Substitutions in an antibody Fv against a clostridial DUF3791 domain-containing protein

The starting design is an antibody Fv modelled against a DUF3791 domain-containing protein from Clostridia.

Target sequence: MTANPVLLQKKYARIVERFSERQKLSLNDALDCFYHSVTYRLISERVSNLHCMSDEYLMEELISEYDGKI

Starting Fv: VH: EVQLVESGGSVVQPGRALRLSCAASGIDLDDYMMYWVRQAPGKGLEWLGYIYAKIDLKYYADSVKGRFTISRDNSKNTLYLQMNSLRIEDTAVYYCAKLAEDDDSPSGGMDVWGQGTTVTVSS VL: QSVLTQPRSVSGSPGQSVTISCTGTSSDVRRFEFISWYQQHPGKAPKFMIYDVSKRASGVPDRFSGSKSGNTASLIISGLQAEDEADYYCSSTGPLLRQVFGGGTQLTVL

Here is the predicted structure of the unmutated complex.
Amino acid sequence: MTANPVLLQKKYARIVERFSERQKLSLNDALDCFYHSVTYRLISERVSNLHCMSDEYLMEELISEYDGKI
Amino acid sequence: EVQLVESGGSVVQPGRALRLSCAASGIDLDDYMMYWVRQAPGKGLEWLGYIYAKIDLKYYADSVKGRFTISRDNSKNTLYLQMNSLRIEDTAVYYCAKLAEDDDSPSGGMDVWGQGTTVTVSS
Amino acid sequence: QSVLTQPRSVSGSPGQSVTISCTGTSSDVRRFEFISWYQQHPGKAPKFMIYDVSKRASGVPDRFSGSKSGNTASLIISGLQAEDEADYYCSSTGPLLRQVFGGGTQLTVL
């Protein structure tokens, strides 16, 4: 399942939705933040099979990046 | 077979600069996340930073940020560590290492290491 | 900022089992999703032994195993041999694939 583009897009949508809710951002702002993030760039390149990690793991990675804790 | 060979280590005085090299064979460096790691005499391993050239990404440890720069030369398949404003505490063996790739699971570790090159910062 | 704590030294007799622990102090539980172990003999580069907590790297004997419970990862070495005498480092993969190493454990085989 790791290579299916449709399932990966659905995964991204879930991550963005959780990030939006957690950070109290509009969906548009959360979407913009995610697709410009280093977190997204690493997932999309499948570095260290990051695309296989849970939605929660990757959403927390995005939060860490957003908060400047990286 | 993937091989990494570091070079350029020497004895230098504090405040000076030094450039280390890591020549790769068996892989194209631009396709892999490449790490620099050092080990001071009698001490543990310390991560220094990485480059992932495919998406032009670099990160540095706080201990070296602003003084060290990672770069590469695609034509020579060689990674560089430029070390400026060297301090006595930068004395160490310096390794380059490649992030492991595993088709079926997250790896997160460094599967190929060079033999190391020794830097001594001494007055 | 994660800190990984390992015992400074561990010892065991040939044929026995030892456990080397690696304990995180970070509240970020992601630090233990990517745990690796390295073996280092004197004067040599580190050797990749265990990744993803419990998977053996190519060529590593099955007497080396890894596990995790809570914030503690363990390297278990059964059937100790003299050649196992070395330093052992754990590492965790932090945010954006940055790396943190434990302080290292010197294993002595008596």

Residues marked VH or VL are the antibody's, numbered sequentially along each chain; all others are the target's. CDR-H2 lies against the helix bearing Val38, Arg41, Leu42 and Glu45, while CDR-H3 follows the loop at Ser48 and Asn49, mostly through its own backbone hydrogen bonds. CDR-L1 meets Met53 and the helix from Tyr57 to Ser64, and CDR-L3 rests on Val38, Leu42, Val47, Leu50 and Ile70. All structures and binding effects here come from computation, not measurement. Each step builds on the current lead, initially this design.

1. The first step is VH L99R/S105I. VH Leu99 grazes Val47 and Ser48, and the backbone of VH Ser105 bonds to Asn49. Given these substitutions, the variant is expected to match the current lead in binding. The arginine hydrogen-bonds to Ser48 and the isoleucine packs from Ser48 to Met53, but CDR-H2 loses contacts with Glu45. Gains and losses may cancel, and the lead stays.

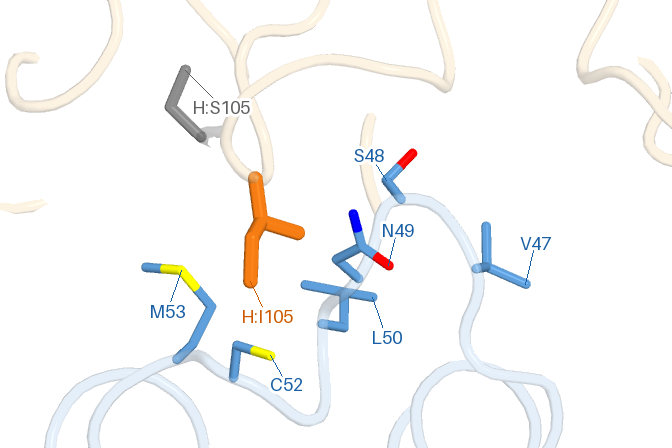
VH S105I near Ser48, Asn49 and Met53, with the old binder laid onto the new pose, the old side chain gray, the new one orange and the target blue. Here and below, any dashes link polar atoms that lie close in one sampled model; some don't hold up in repeat predictions, and the text doesn't count them.

2. VH S105T alone adds a methyl group to the serine whose backbone bonds to Asn49. Predicted binding stays put. Threonine keeps the bond, as one would expect of a main-chain contact, and adds nothing new.

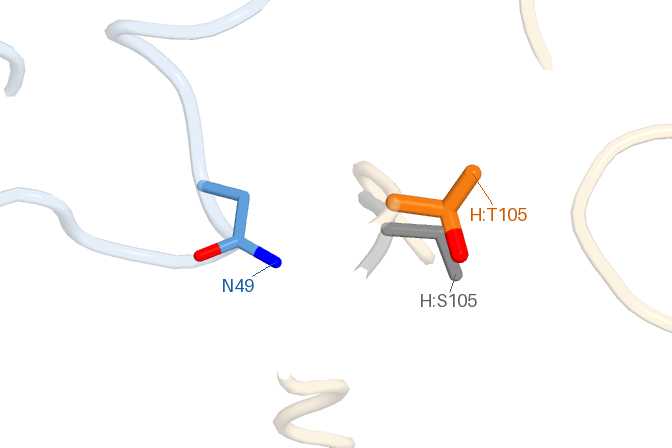
VH S105T beside Asn49.

3. VL R30L replaces an arginine that packs on Tyr57, Glu60 and Glu61, salt-bridges Glu61, and hydrogen-bonds to Ser64 and the Glu60 backbone. The change is predicted to be neutral for binding. Leucine makes no lasting contact, so the arginine's network seems worth little, perhaps because water competes for these polar groups.

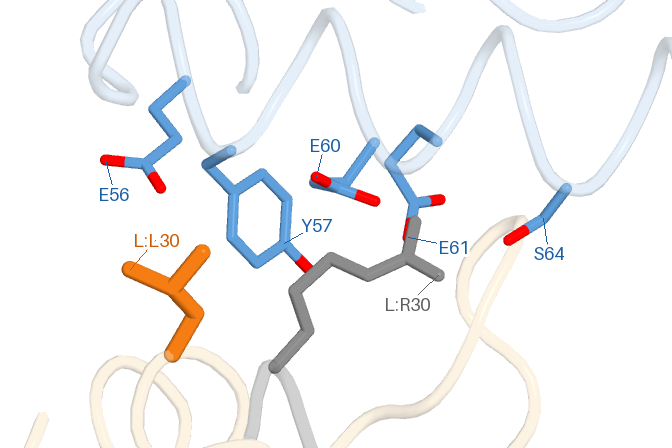
VL R30L with Tyr57, Glu60, Glu61 and Ser64.

4. Next comes VH P106A/VL L96Y. The proline packs on Met53; the leucine touches Val38, Leu42 and Ile70 and bonds to Glu61 through its backbone. The variant reduces predicted binding and is dropped. Its placement on the target is too uncertain to read contacts from. Tyrosine may crowd the site, or alanine may loosen CDR-H3.

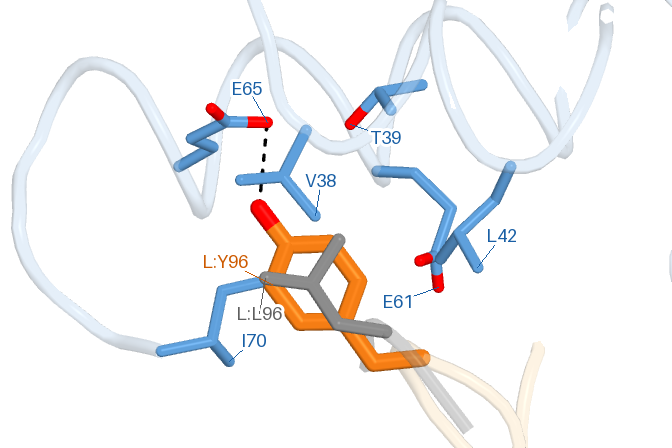
VL L96Y among Val38, Leu42, Glu61 and Ile70.

5. VH D56E/D102N alters two aspartates: VH Asp56 has no stable contact, and the backbone of VH Asp102 bonds to Asn49. Per the model, binding moves neither up nor down. The glutamate also stays clear of the target and the asparagine keeps the bond, suggesting that the charge at VH 102 matters little.

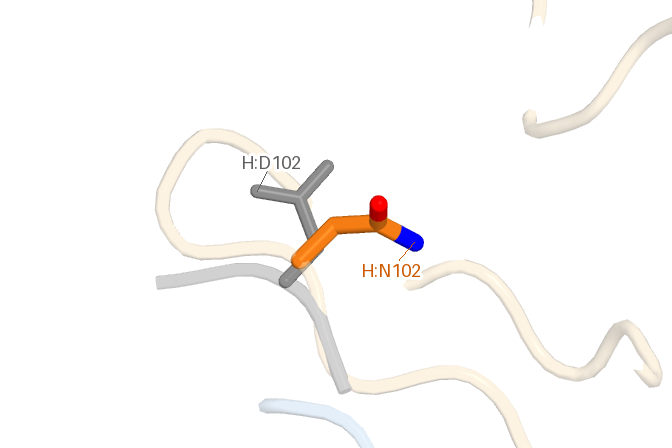
VH D102N, with no target residue near enough to draw.

6. VH S107T/VL L97F changes a serine whose backbone bonds to Ser48 and a leucine lying on Val47, Ser48 and Leu50. Predicted binding is improved, and this becomes the current lead. Threonine adds side-chain and backbone-to-backbone hydrogen bonds with Ser48, which the VH Ala100 backbone now engages too. Phenylalanine keeps the leucine's contacts and reaches Leu42. A better-held loop and a better-filled hydrophobic patch are both plausible causes.

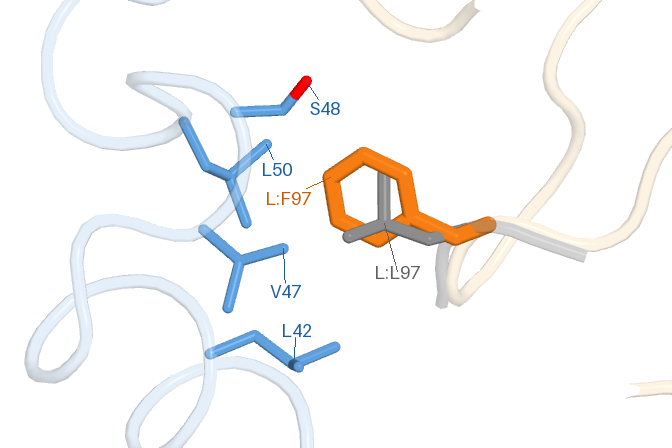
VL L97F against Leu42, Val47, Ser48 and Leu50.

7. In VH I55D/VL L96H, the outgoing isoleucine packs on Arg41 and Glu45, and the leucine on Val38 and Leu42, with its backbone bonded to Glu61. Given this pair, the variant is expected to surpass the current lead by a wide margin, and both substitutions are carried forward. Histidine keeps those contacts, adds packing on Glu61, Glu65 and Ile70, and hydrogen-bonds to Thr39 and Glu65. The aspartate still touches Arg41 but puts negative charge near Glu45. That glutamate gains a hydrogen bond from VH Tyr52 and loses its salt bridge to VH Lys54. A small polar ring suits the mixed greasy and polar site, making histidine the likelier contributor, though neither substitution is tested alone.

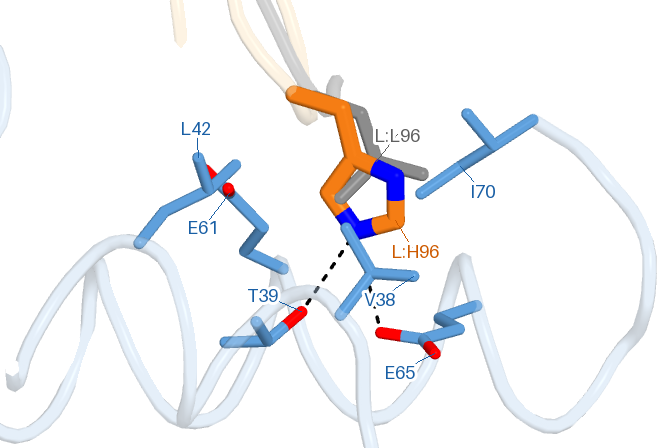
VL L96H with Val38, Thr39, Leu42, Glu61, Glu65 and Ile70.

8. VH L99M exchanges a leucine, now packed on Ser48, for an unbranched side chain. Predicted binding goes down sharply. Methionine touches both Val47 and Ser48, but the hydrogen bonds from VH Ala100 to Ser48 and VH Tyr52 to Glu45 disappear. Leucine may support the surrounding loops in this lead, although the starting design tolerated arginine here alongside VH S105I.

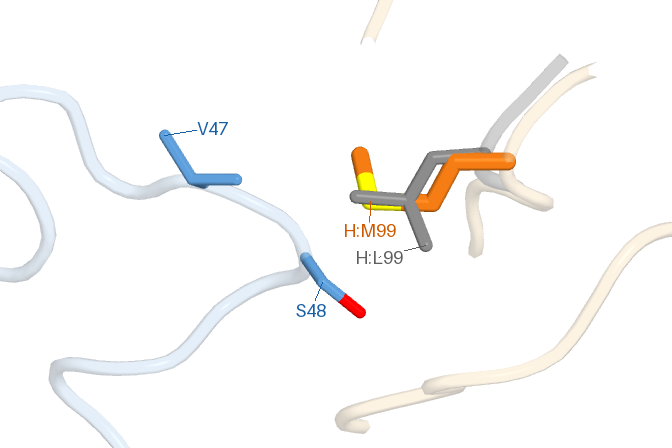
VH L99M beside Val47 and Ser48.

9. VH Y52F/D102Y replaces the tyrosine that packs on Leu42 and Val47 and bonds to Glu45, along with the aspartate whose backbone meets Asn49. The change is neutral for modelled binding, so the lead stands. Phenylalanine keeps the packing, the Asn49 bond survives, and VH Lys54 regains its salt bridge to Glu45. The hydroxyl at VH 52 looks dispensable, possibly because the lysine compensates.

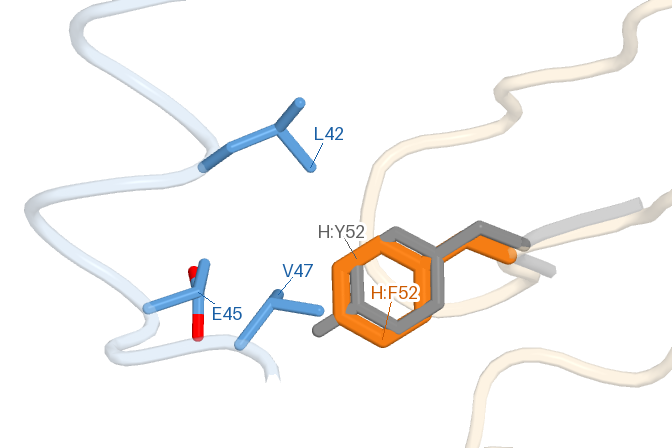
VH Y52F against Leu42, Glu45 and Val47.

10. VH K54E/L99F takes out the lysine lying on Glu45 and the leucine on Ser48. The variant greatly reduces predicted binding. The glutamate makes no lasting contact, and although phenylalanine still touches Ser48, hydrogen bonds to that serine from VH Ala100 and VH Thr107 are lost. Repulsion from Glu45 and disturbance of CDR-H3 could each contribute.

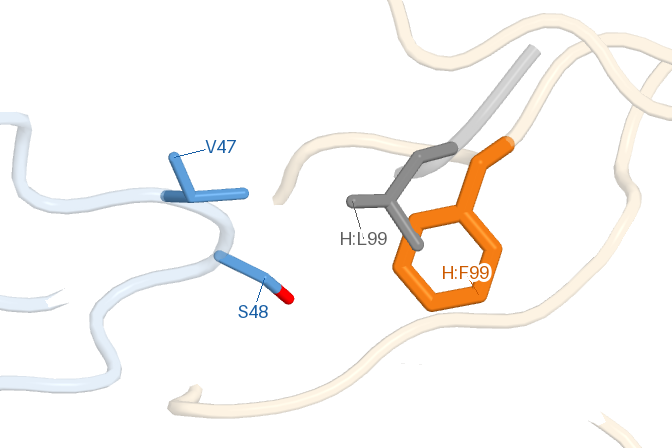
VH L99F beside Val47 and Ser48.

11. VH K54V/D104G replaces the same lysine on Glu45 and an aspartate that only brushes Asn49. Per the model, binding moves steeply downward. Valine leaves Glu45 and just grazes Arg41, while glycine remains marginal at Asn49. Lost lysine packing or a more flexible CDR-H3 may be responsible, but the contact changes are modest for so large an effect.

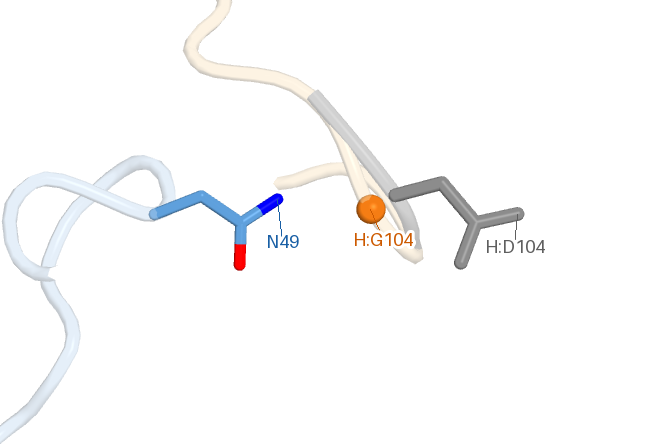
VH D104G near Asn49.

12. VH S105Y/VL H96M changes the serine backbone-bonded to Asn49 and the histidine that hydrogen-bonds to Thr39 and Glu65. Predicted binding is severely impaired. Tyrosine keeps the Asn49 bond. Methionine retains Val38, Ile70 and the backbone bond to Glu61, but gives up both side-chain hydrogen bonds and the packing on Leu42, Glu61 and Glu65. Since VH 105 accepted other residues earlier, losing histidine is the more likely cause.

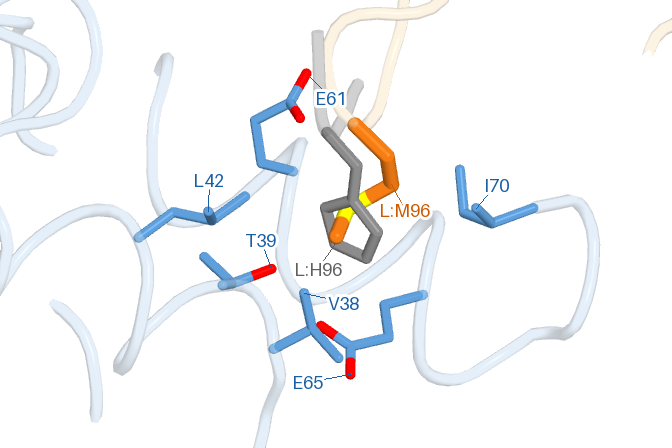
VL H96M with Val38, Thr39, Leu42, Glu65 and Ile70.

13. VL F34L alone replaces a ring that packs on Met53 and Tyr57. The variant is expected to bind better than the current lead, and takes its place. Leucine keeps Met53 and lets go of Tyr57. The contacts do not explain the gain; perhaps the smaller side chain lets its neighbors settle more comfortably.

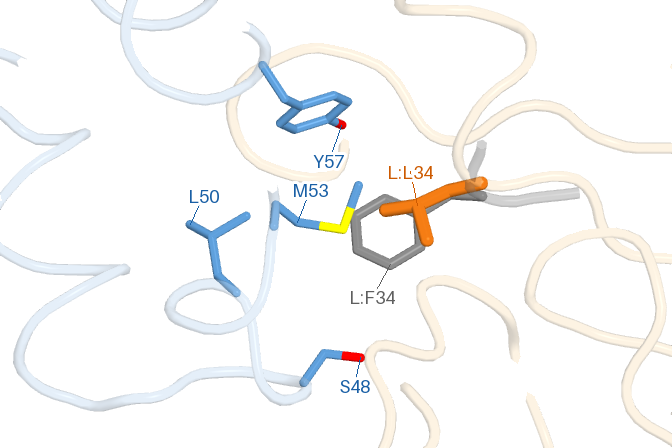
VL F34L near Leu50, Met53 and Tyr57.

14. VH L99Y/A100Y substitutes two residues at Ser48, the leucine packing on it and the alanine bonding through its backbone. Predicted binding goes down. VH Tyr99 hardly reaches Ser48 and VH Tyr100 holds no contact. VH Glu101 picks up the serine, but VH Tyr52 and VH Lys54 lose contacts with the neighboring helix. The rings may be too bulky for the base of this loop.

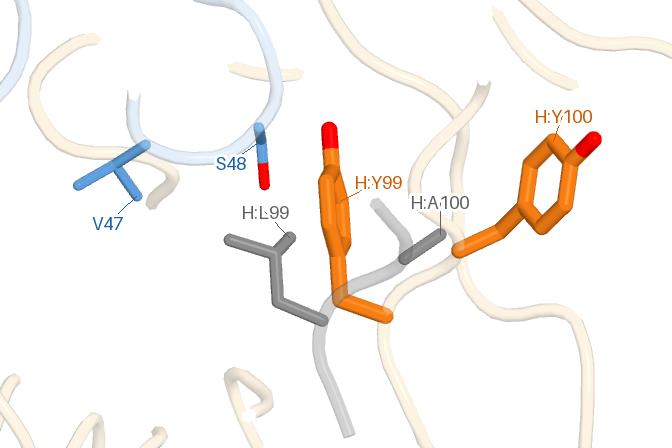
VH L99Y/A100Y beside Val47 and Ser48.

15. VH K54G/VL F97M removes the lysine on Glu45 and the ring spanning Leu42, Val47, Ser48 and Leu50. The change is predicted to hurt binding badly. Glycine makes no stable contact, methionine falls short of Leu42, and VH Leu99 and VH Ala100 lose their hold on Ser48. A new salt bridge from VH Asp56 to Arg41 evidently cannot compensate. Either substitution could be responsible.

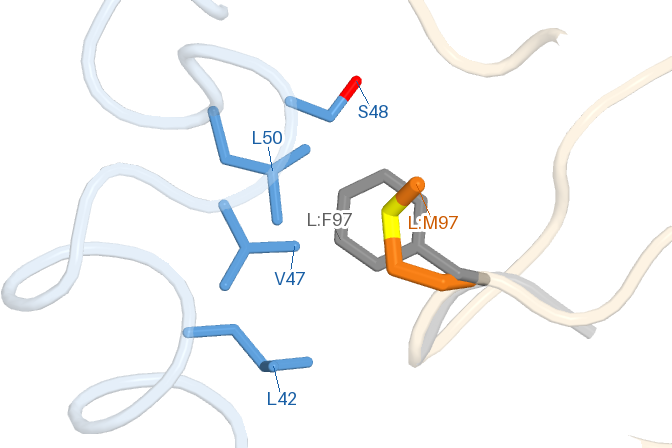
VL F97M against Leu42, Val47, Ser48 and Leu50.

16. VH Y52S shortens the residue that packs on Leu42 and Val47 and bonds to Glu45. The variant reduces computed binding drastically. Serine merely brushes Glu45, and the backbone bonds from VH Ala100 and VH Gly108 to Ser48 go too. Read with step 9, this suggests that the ring's packing matters more than its hydroxyl.

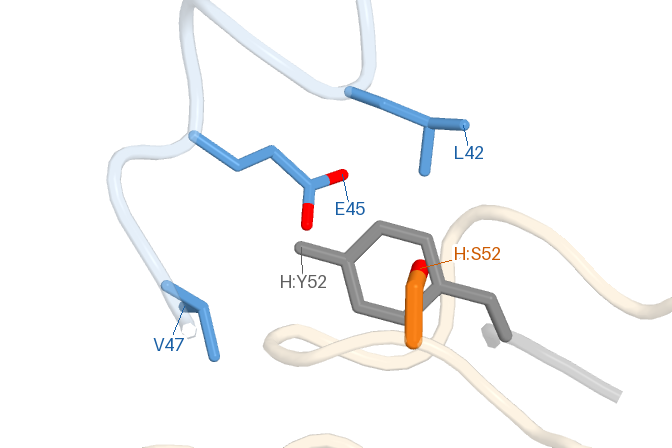
VH Y52S with Leu42, Glu45 and Val47.

17. VH D104V/VL P95T changes an aspartate that grazes Met1 and Asn49 and a proline packed on Glu61 and Ile70. Per the model, binding moves downward, and the lead is retained. Valine barely meets Asn49. Threonine keeps Ile70 but trades Glu61 for Ser64, and VL His96 also loses its packing on Glu61. Proline may help position the histidine, though a cost from the valine cannot be excluded.

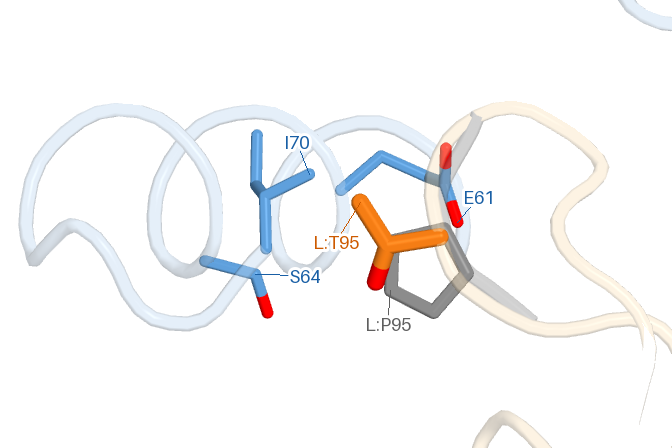
VL P95T near Glu61, Ser64 and Ile70.

The best design overall is the lead from step 13, carrying VH I55D/S107T and VL F34L/L96H/L97F. It has a confidently modelled interface and is predicted to bind far better than the start.

Final Fv: VH: EVQLVESGGSVVQPGRALRLSCAASGIDLDDYMMYWVRQAPGKGLEWLGYIYAKDDLKYYADSVKGRFTISRDNSKNTLYLQMNSLRIEDTAVYYCAKLAEDDDSPTGGMDVWGQGTTVTVSS VL: QSVLTQPRSVSGSPGQSVTISCTGTSSDVRRFELISWYQQHPGKAPKFMIYDVSKRASGVPDRFSGSKSGNTASLIISGLQAEDEADYYCSSTGPHFRQVFGGGTQLTVL

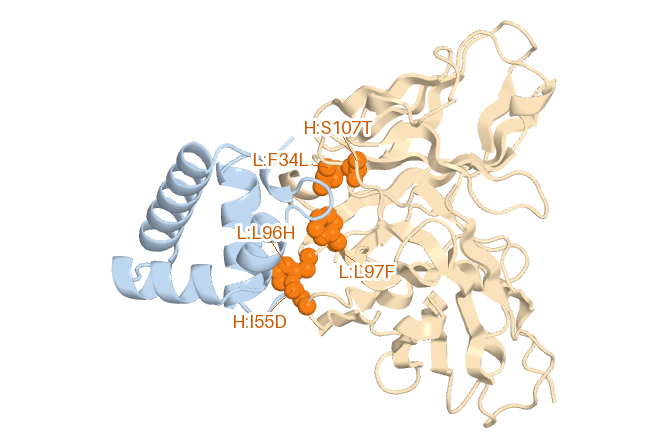
The final complex, with the target pale blue, the binder pale orange and side chains that differ from the start as orange spheres.

For this target, the predictions favor aromatic cover over Leu42 and Val47, from VH Tyr52 (or phenylalanine) and VL Phe97. At VL 96 they favor histidine, which can pack on Val38 and Ile70 while hydrogen-bonding to Thr39 and Glu65, with proline beside it at VL 95. Ser48 and Asn49 are held largely by the CDR-H3 backbone, and the favored side chains there are leucine at VH 99, alanine at VH 100 and threonine at VH 107. Against Met53, leucine at VL 34 is preferred to phenylalanine.

The predictions also support keeping VH Lys54 near Glu45, since every variant replacing it fares much worse, although always with a second substitution. They argue against a small residue at VH 52, methionine or aromatics at VH 99, and tyrosine or methionine at VL 96. VL 30 and VH 56, 102 and 105 appear more forgiving. Several preferences rest on paired substitutions, and extra contacts alone are a poor guide to predicted binding: the shape of the side chain and the hydrogen bonds it preserves nearby seem to matter more.